# Changes to an antibody Fv against a YdhG-like protein

The target is a YdhG-like domain-containing protein from Paraglaciecola.

Target sequence: MHNMPNEVTEVFAAYPLKVKQALLQIRQWIEHVASENLQIGELSECLKWGEPSYITLNGIGTTLRLGRVRDSDSKFALLVHCQTRLVADFKEVYPDCEYDKNRAFLLDSAQPLPEQIIKHFILLALTYHLKR

Starting Fv, with its heavy (HC) and light (LC) chains each numbered sequentially: VH: EVQLQESGPSLVKPSQTLSLTCSVTGDSIILYAASWIRKFPGNKLEYMGYIFGGRDTYYHPSLKSRISITRDTSKNQHYLQLSSVTTEDTATYYCANWSTPYWGEGTLVTVSA VL: DIVLTQSPATLSVTPGDSVSLSCRASQSVKTNFHWYQQKSHESPRLLIKYGSTLYSGIPSRFSGSGSGTDFTLSINSVETEDFGMYFCQQAQGNLVTFGGGTKLEIK

Predicted structure:
Amino acid sequence: MHNMPNEVTEVFAAYPLKVKQALLQIRQWIEHVASENLQIGELSECLKWGEPSYITLNGIGTTLRLGRVRDSDSKFALLVHCQTRLVADFKEVYPDCEYDKNRAFLLDSAQPLPEQIIKHFILLALTYHLKR
Amino acid sequence: EVQLQESGPSLVKPSQTLSLTCSVTGDSIILYAASWIRKFPGNKLEYMGYIFGGRDTYYHPSLKSRISITRDTSKNQHYLQLSSVTTEDTATYYCANWSTPYWGEGTLVTVSA
Amino acid sequence: DIVLTQSPATLSVTPGDSVSLSCRASQSVKTNFHWYQQKSHESPRLLIKYGSTLYSGIPSRFSGSGSGTDFTLSINSVETEDFGMYFCQQAQGNLVTFGGGTKLEIK
Repeated sequence: MHNMPNEVTEVFAAYPLKVKQALLQIRQWIEHVASENLQIGELSECLKWGEPSYITLNGIGTTLRLGRVRDSDSKFALLVHCQTRLVADFKEVYPDCEYDKNRAFLLDSAQPLPEQIIKHFILLALTYHLKR
Repeated sequence: EVQLQESGPSLVKPSQTLSLTCSVTGDSIILYAASWIRKFPGNKLEYMGYIFGGRDTYYHPSLKSRISITRDTSKNQHYLQLSSVTTEDTATYYCANWSTPYWGEGTLVTVSA
Repeated sequence: DIVLTQSPATLSVTPGDSVSLSCRASQSVKTNFHWYQQKSHESPRLLIKYGSTLYSGIPSRFSGSGSGTDFTLSINSVETEDFGMYFCQQAQGNLVTFGGGTKLEIK
């Protein structure tokens, strides 16, 4: 993954401080998961719907978006396209986590980030179309 | 940093099953596709197959009748079984993350009567 | 079953020479293509990922170019620690495959 585009940097800069810190940590985990799993290939970082978005250039993943939760200073989300089964399948593995419909894995920057669970979500998003 | 270490017998007799263990430290194997690669005498590398996320396995077509790759996430280990070995299976066996920046040290397995 | 063909099989050089190693894929692998070095009695190590991206900790005298079917690894001013085997790898298809290797040896 290349240097962060200016428009993405501006979006991170505008988040509440703890949300910004959490999402920047998650951005590092996105980069780590991709670097550890070369089948994922290179990632594109851009804005989709005004939110930092991570796209596999080889097409094996689904788009992963990072966003804040409206009307919250601490909550944020990892989002995927609602037509995927990713969130539905993830709920069955991690039923105690918080979700929004079939599109969002919800998190709170006021709580310790569950690193392994978050990395697992990232891996599934970035490999979503890999031989099913 | 992630480290991988192969273990198992260095000598196996023809027709037996070769069984190897890969022990992983530094990160959880749930985050990786666990794979096995072997290097034959003469420096030819063969990607044997992988297990991904506990969901799917993929095996080299020439091996699919004889190979099994499994894992135990609670022990952070993955395993290779190769049945009905012949002297042509003599190789150095590596465990690795998928298409991989990380390789184990390798273990030489000799198949000999 | 994507076949990777490396050339030359052996390359004999004097330290300080600049060299290029070739790898050709039987069908497009786009950029899901990597270069590895393996010295005697060591595990392979990643040099170049995705055709042209230098892996962390690898000296800048190594570089990669190409996409699709034709890939090149270049070493600018070979050093004595560079001698050994070089393998290309593709991971675009269902089956990860390797080239047959190029041996870089001292002249």

None of these binders has been made or tested; all structures and outcomes are computed predictions.

## Mutant 1: HC Met55, Glu56 and His97

With methionine in place of HC Arg55, glutamate in place of HC Asp56 and histidine in place of HC Asn97, the predicted complex is less stable than the starting one. In CDR-H3, Asn97 hydrogen-bonds to the backbone of target Glu36, a bond that a bulkier ring may not reproduce. The two CDR-H2 residues make little contact beforehand. The mutant has no reliable pose, so the cause stays uncertain.

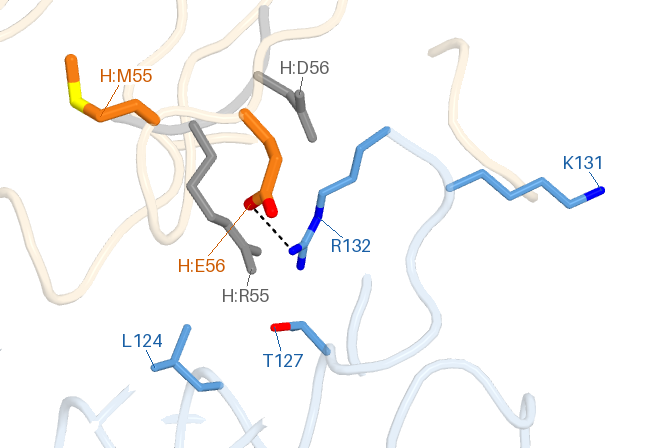
HC Glu56 and Met55 with target Leu124, Thr127, Lys131 and Arg132; old side chains are gray, new ones orange and target residues blue. The close-ups each come from a single predicted structure, whose polar contacts are dashed; a bond that most other predictions lack is treated as absent in the text.

## Mutant 2: HC Met30, Trp52 and Phe99

Consider methionine in place of HC Ile30, tryptophan in place of HC Phe52 and phenylalanine in place of HC Ser99, which together worsen predicted binding. Originally, Ile30 rests against target His120, Phe52 covers target Leu123 and Thr127, and Ser99 hydrogen-bonds to the target Gln39 backbone. Larger rings may crowd these sites, but the model cannot place the mutant confidently.

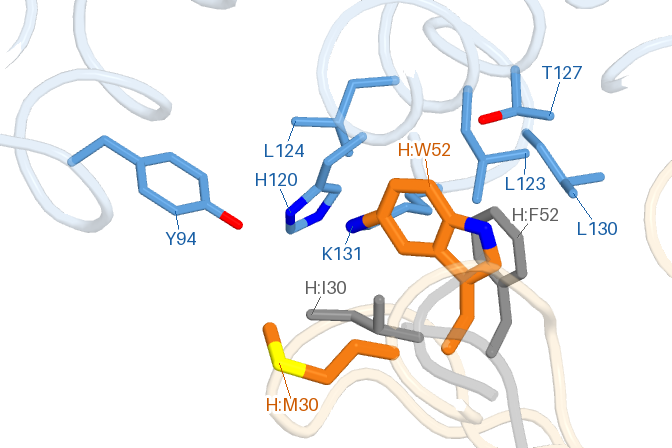
HC Trp52 and Met30 with target His120, Leu123 and Thr127.

## Mutant 3: HC Pro99 and LC Ser94

According to the model, proline in place of HC Ser99 with serine in place of LC Asn94 decreases binding. Proline has no hydroxyl to offer target Gln39 and may distort CDR-H3, while Asn94 in CDR-L3 only grazes target Lys131. The new contacts are unresolved.

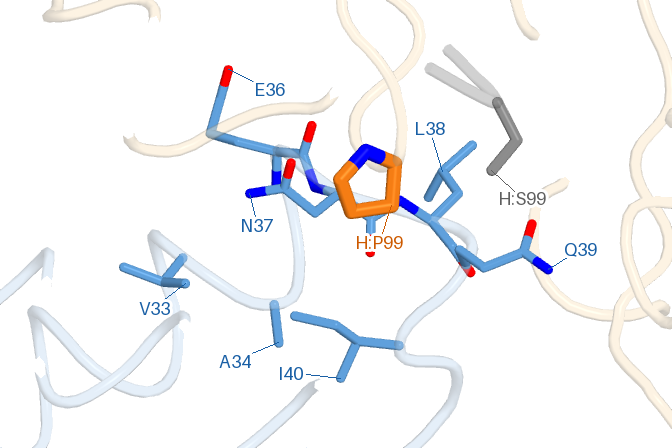
HC Pro99, laid onto the earlier design's pose, with target Glu36 through Gln39.

## Mutant 4: HC Glu27, Asp50 and Ser52

With glutamate in place of HC Asp27, aspartate in place of HC Tyr50 and serine in place of HC Phe52, the modelled complex is less stable. Of the old residues, only Phe52 packs firmly against the target, so losing its hydrophobic surface is a plausible cost. No dependable pose emerges to check this.

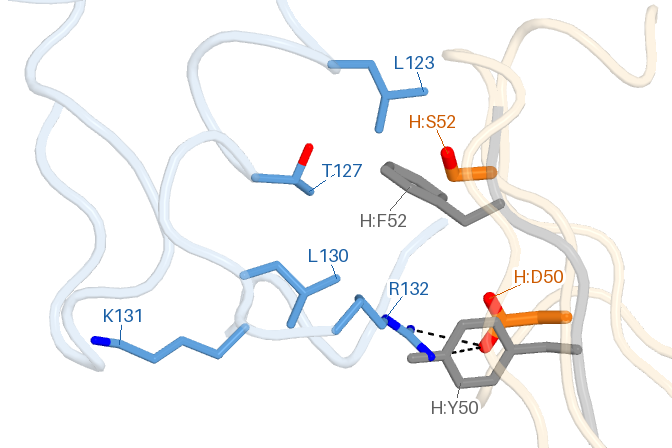
HC Ser52 and Asp50 with target Leu123, Thr127 and Lys131.

## Mutant 5: HC Met31 and LC Gln94

Consider methionine in place of HC Leu31 and glutamine in place of LC Asn94, which are expected to weaken binding. Leu31 in CDR-H1 lies against target Lys119 and His120. Both changes lengthen a side chain while keeping similar chemistry, and the uncertain pose leaves the loss unexplained.

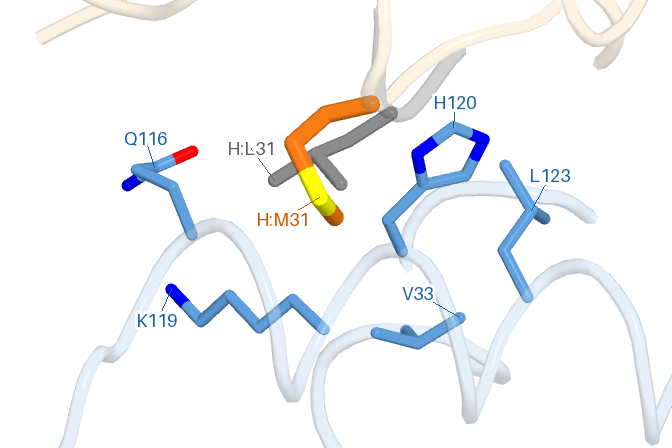
HC Met31 with target Gln116, Lys119 and His120.

## Mutant 6: HC Ser52 and LC Tyr94

In the model, serine in place of HC Phe52 with tyrosine in place of LC Asn94 decreases binding. Serine is probably too small and polar to cover target Leu123 and Thr127, although the mutant's placement is unreliable and the tyrosine may also matter. The starting Fv remains the running best.

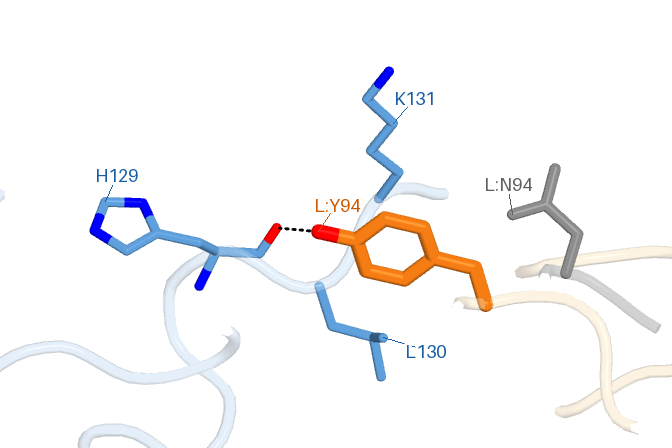
LC Tyr94 with target His129, Leu130 and Lys131.

## Mutant 7: HC Ala31 and Leu52

With alanine in place of HC Leu31 and leucine in place of HC Phe52, the predicted complex is more stable. Ala31 keeps contact with target Lys119 but releases His120, and Leu52 still covers target Leu123 and Thr127. HC Ser28 now meets target Gln116 and LC Val96 meets target Gln39, while HC Tyr102 loses its hydrogen bond to target Glu36. Smaller nonpolar side chains may let the Fv settle differently against the helix. Both changes enter the running best.

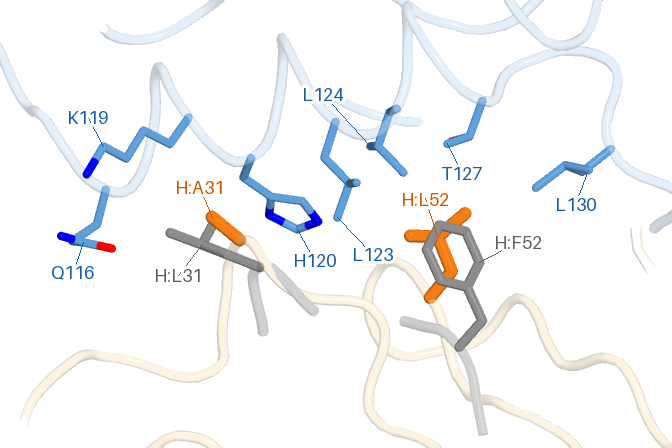
HC Ala31 and Leu52 with target Lys119, His120, Leu123 and Thr127.

## Mutant 8: HC Pro99 and LC Phe94

Consider proline in place of HC Ser99 and phenylalanine in place of LC Asn94, which greatly worsen predicted binding. In the running best, Ser99 only brushes the target, but Asn94 lies against target Leu130 and Lys131 and hydrogen-bonds to the latter's backbone. A phenyl ring cannot make that bond, and proline may strain its loop. Without a trustworthy pose, either could be responsible.

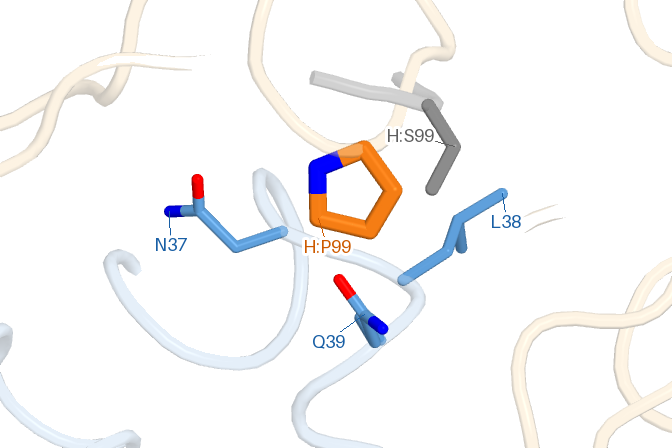
HC Pro99 with target Asn37, Leu38 and Gln39.

## Mutant 9: HC Gly34 and Val101

According to the model, glycine in place of HC Ala34 with valine in place of HC Pro101 increases binding. Neither old residue has a steady contact in the running best. Gly34 gains none, but Val101 in CDR-H3 reaches target Leu38, a hydrophobic pairing that may explain the gain. HC Ser99 settles against target Asn37 and Leu38, and HC Trp98 switches to its backbone to hydrogen-bond with target Gln39. Both changes are carried forward.

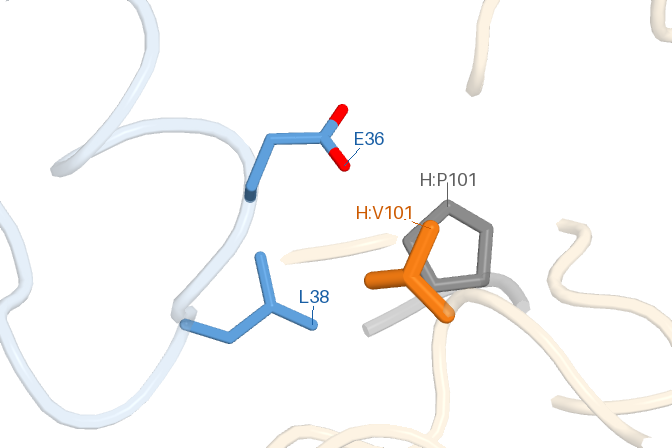
HC Val101 with target Glu36 and Leu38.

## Mutant 10: HC Pro53, LC Leu33 and LC Gly94

With proline in place of HC Gly53, leucine in place of LC Phe33 and glycine in place of LC Asn94, the computed complex is more stable. Where Gly53 hardly reaches target His120, Pro53 forms a backbone hydrogen bond to it and packs against both His120 and Leu123, perhaps also stiffening CDR-H2. Gly94 trades target Leu130 and Lys131 for a backbone hydrogen bond to target Gln39. LC position 33 stays off the interface.

Among other shifts, HC Arg55 gains contact with target Leu124 and HC Ile30 leaves target His120. All three changes join the running best, their shares unknown.

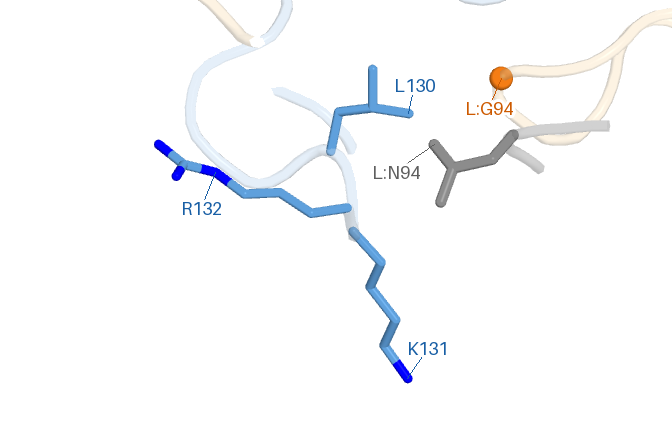
LC Gly94 with target Leu130, Lys131 and Arg132.

## Mutant 11: HC Asn52 and LC Phe50

Consider asparagine in place of HC Leu52 and phenylalanine in place of LC Tyr50, which sharply weaken predicted binding. In CDR-L2, Phe50 keeps the packing against target Leu38 and Gly41 but lacks the hydroxyl that bonds to the Leu38 backbone. Position 52 loses its faint contacts, HC Pro53 its bond to target His120, and HC Arg55 its packing against target Leu124. The cost may therefore fall on both chains.

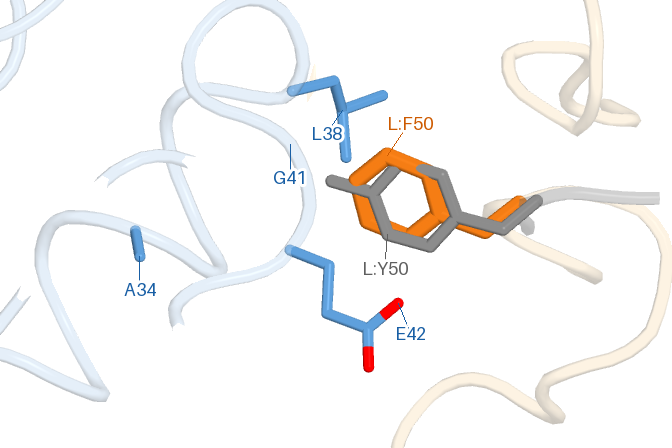
LC Phe50 with target Leu38 and Gly41.

## Mutant 12: HC Glu28 and Gly33

In the model, glutamate in place of HC Ser28 with glycine in place of HC Ala33 greatly decreases binding. These CDR-H1 positions lose, respectively, packing against target Gln116 and a light touch on target Asn37. HC Ala31, Pro53 and Arg55 also lose contacts at target His120 and Leu124, suggesting a poorer fit along that helix.

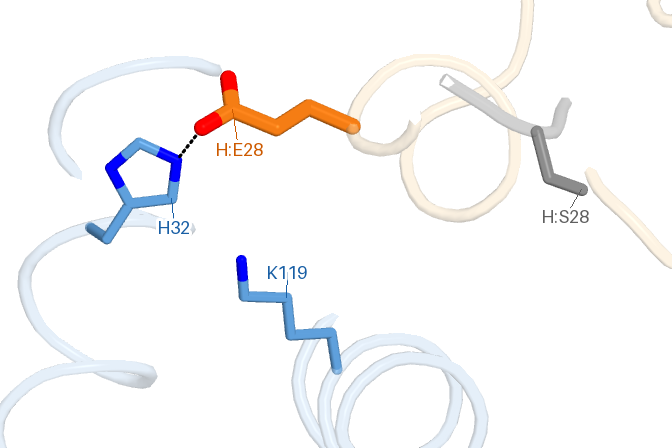
HC Glu28 with target His32 and Lys119, the old binder laid onto the new pose.

## Mutant 13: HC Phe52 and LC Thr91

With phenylalanine in place of HC Leu52 and threonine in place of LC Ala91, the predicted complex is more stable. Leu52 by now only skims target Thr127 and Leu130, whereas the restored ring packs against both and against target Leu123. Thr91, like alanine, contacts target Gln39, and HC Asp56 loses a salt bridge to target Arg132. Since mutant 7 includes the opposite change at position 52, the preferred size may depend on the surroundings, or the partner changes may drive the gains. Both changes are kept.

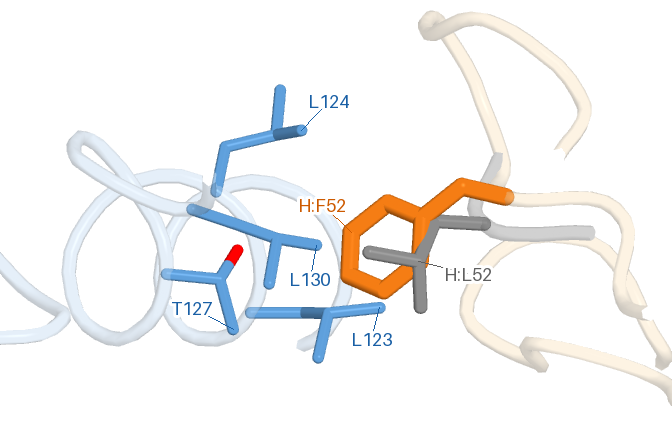
HC Phe52 with target Leu123, Thr127 and Leu130.

## Mutant 14: HC Asp58 and Pro101

Consider aspartate in place of HC Tyr58 and proline in place of HC Val101, which make predicted binding much worse. Tyr58 in CDR-H2 lies against target Arg132; the short aspartate makes no lasting contact despite its complementary charge. Pro101 gives up target Leu38, and HC Pro53 and Arg55 lose hydrogen bonds to the target helix. Lost packing at either changed site could contribute.

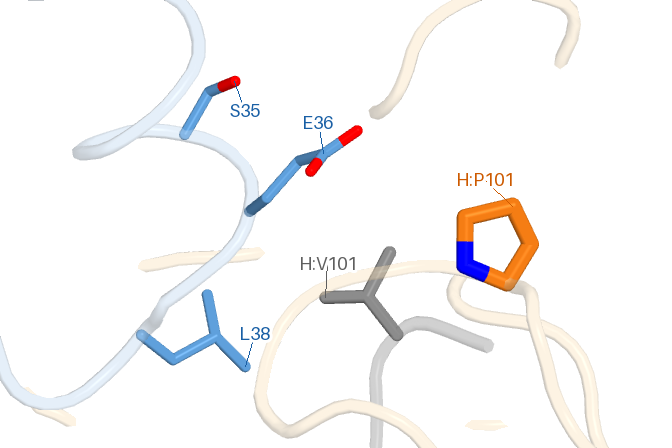
HC Pro101 with target Ser35, Glu36 and Leu38.

## Mutant 15: HC Gln99 and LC Phe50

According to the model, glutamine in place of HC Ser99 with phenylalanine in place of LC Tyr50 strongly decreases binding. Both old residues hydrogen-bond to the target backbone at Leu38, and Ser99 also at Glu36. Glutamine may be too long for this role, and phenylalanine has no hydroxyl. The pose is too uncertain to confirm either idea.

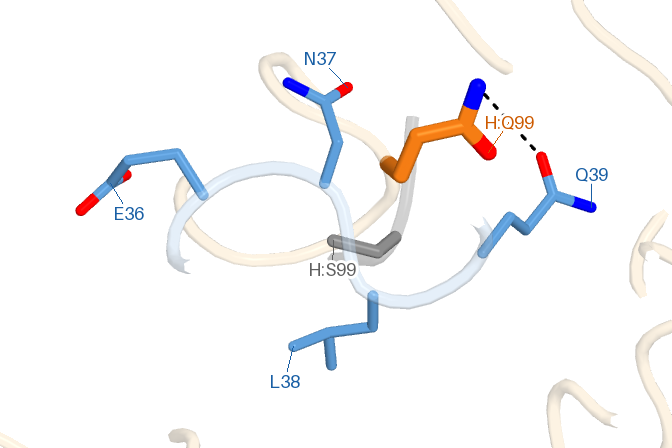
HC Gln99 with target Glu36 through Gln39.

## Mutant 16: HC Pro30, Ser54 and Phe58

With proline in place of HC Ile30, serine in place of HC Gly54 and phenylalanine in place of HC Tyr58, the modelled complex is far less stable. Pro30 preserves contact with target Gln116, but HC Asp27 and Ser28 lose theirs. Position 54 no longer grazes target His120, position 58 leaves target Arg132, and HC Pro53 loses its hydrogen bond. Adding proline and removing glycine may reshape both loops.

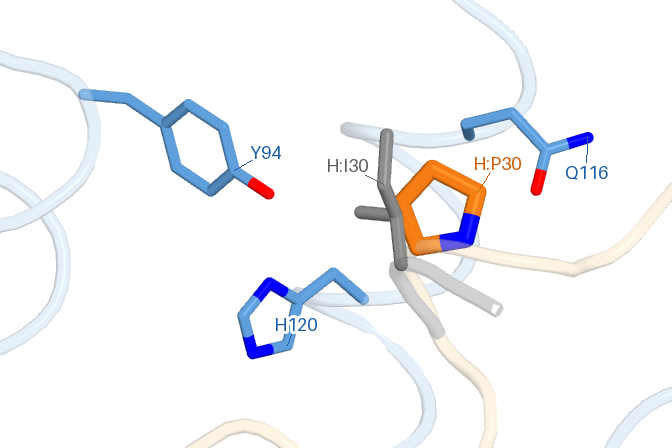
HC Pro30 with target Tyr94, Gln116 and His120.

## Mutant 17: HC Ser30, HC Val53 and LC Asn94

Consider serine in place of HC Ile30, valine in place of HC Pro53 and asparagine in place of LC Gly94, which greatly worsen computed binding. Ser30 drops the contact with target Gln116. Val53 packs against target His120 and Leu124, and Asn94 against target Arg132, but the backbone hydrogen bonds from these positions to target His120 and Gln39 disappear. HC Asp27 and Arg55 lose bonds too, and the new packing apparently cannot compensate.

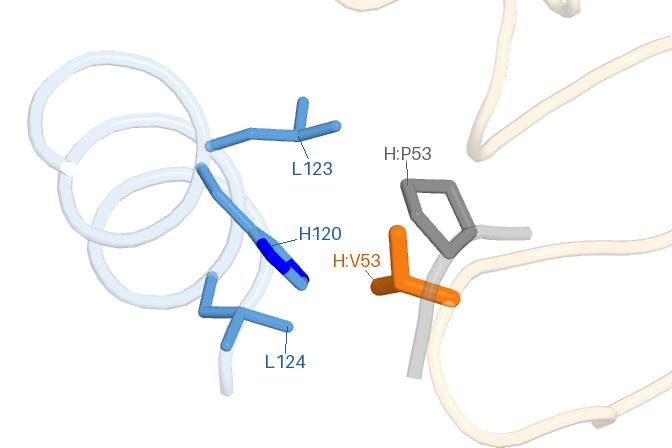
HC Val53 with target His120, Leu123 and Leu124.

## The overall best and what the predictions favor

Mutant 13 is the overall best, with far better predicted binding than the start. It carries HC Ala31, Gly34, Pro53 and Val101 and LC Leu33, Thr91 and Gly94, with HC Phe52 restored.

Final sequence: VH: EVQLQESGPSLVKPSQTLSLTCSVTGDSIIAYAGSWIRKFPGNKLEYMGYIFPGRDTYYHPSLKSRISITRDTSKNQHYLQLSSVTTEDTATYYCANWSTVYWGEGTLVTVSA VL: DIVLTQSPATLSVTPGDSVSLSCRASQSVKTNLHWYQQKSHESPRLLIKYGSTLYSGIPSRFSGSGSGTDFTLSINSVETEDFGMYFCQQTQGGLVTFGGGTKLEIK

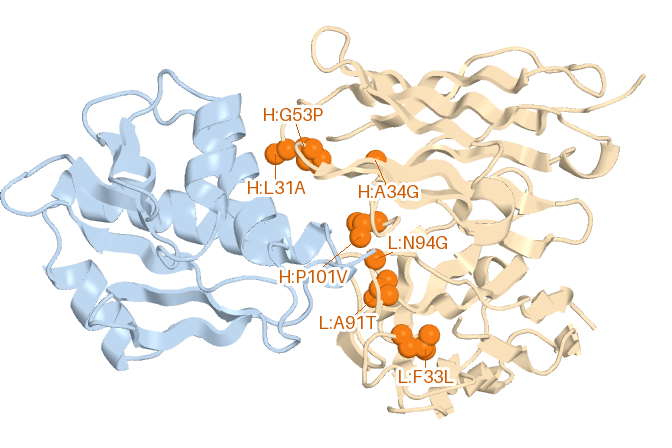
The whole final complex, with the target pale blue, the binder pale orange and side chains that differ from the start as orange spheres.

The predictions favor a binder that holds two target patches. Every mutant combines changes, so the preferences at single positions are inferences.

At target Glu36 through Gln39, they favor hydrogen bonds to the backbone surrounded by packing. Small polar HC Asn97 and Ser99 and the hydroxyl of LC Tyr50 supply those bonds. Hydrophobic HC Val101 meets target Leu38, aromatic HC Trp98 and Tyr102 cover target Gln39 and Glu36, and LC Gly94 offers its backbone to target Gln39.

From target Gln116 to Arg132, they favor small residues at HC 28 and 31, isoleucine at HC 30, a hydrophobic side chain at HC 52 (phenylalanine in the final setting) and proline at HC 53. HC Asp27 and Arg55 add hydrogen bonds, and HC Tyr58 packs against target Arg132.

They argue against small polar residues at HC 52, proline or larger side chains at HC 99, removing the LC Tyr50 hydroxyl, and loop changes that cost HC Pro53 its bond to target His120.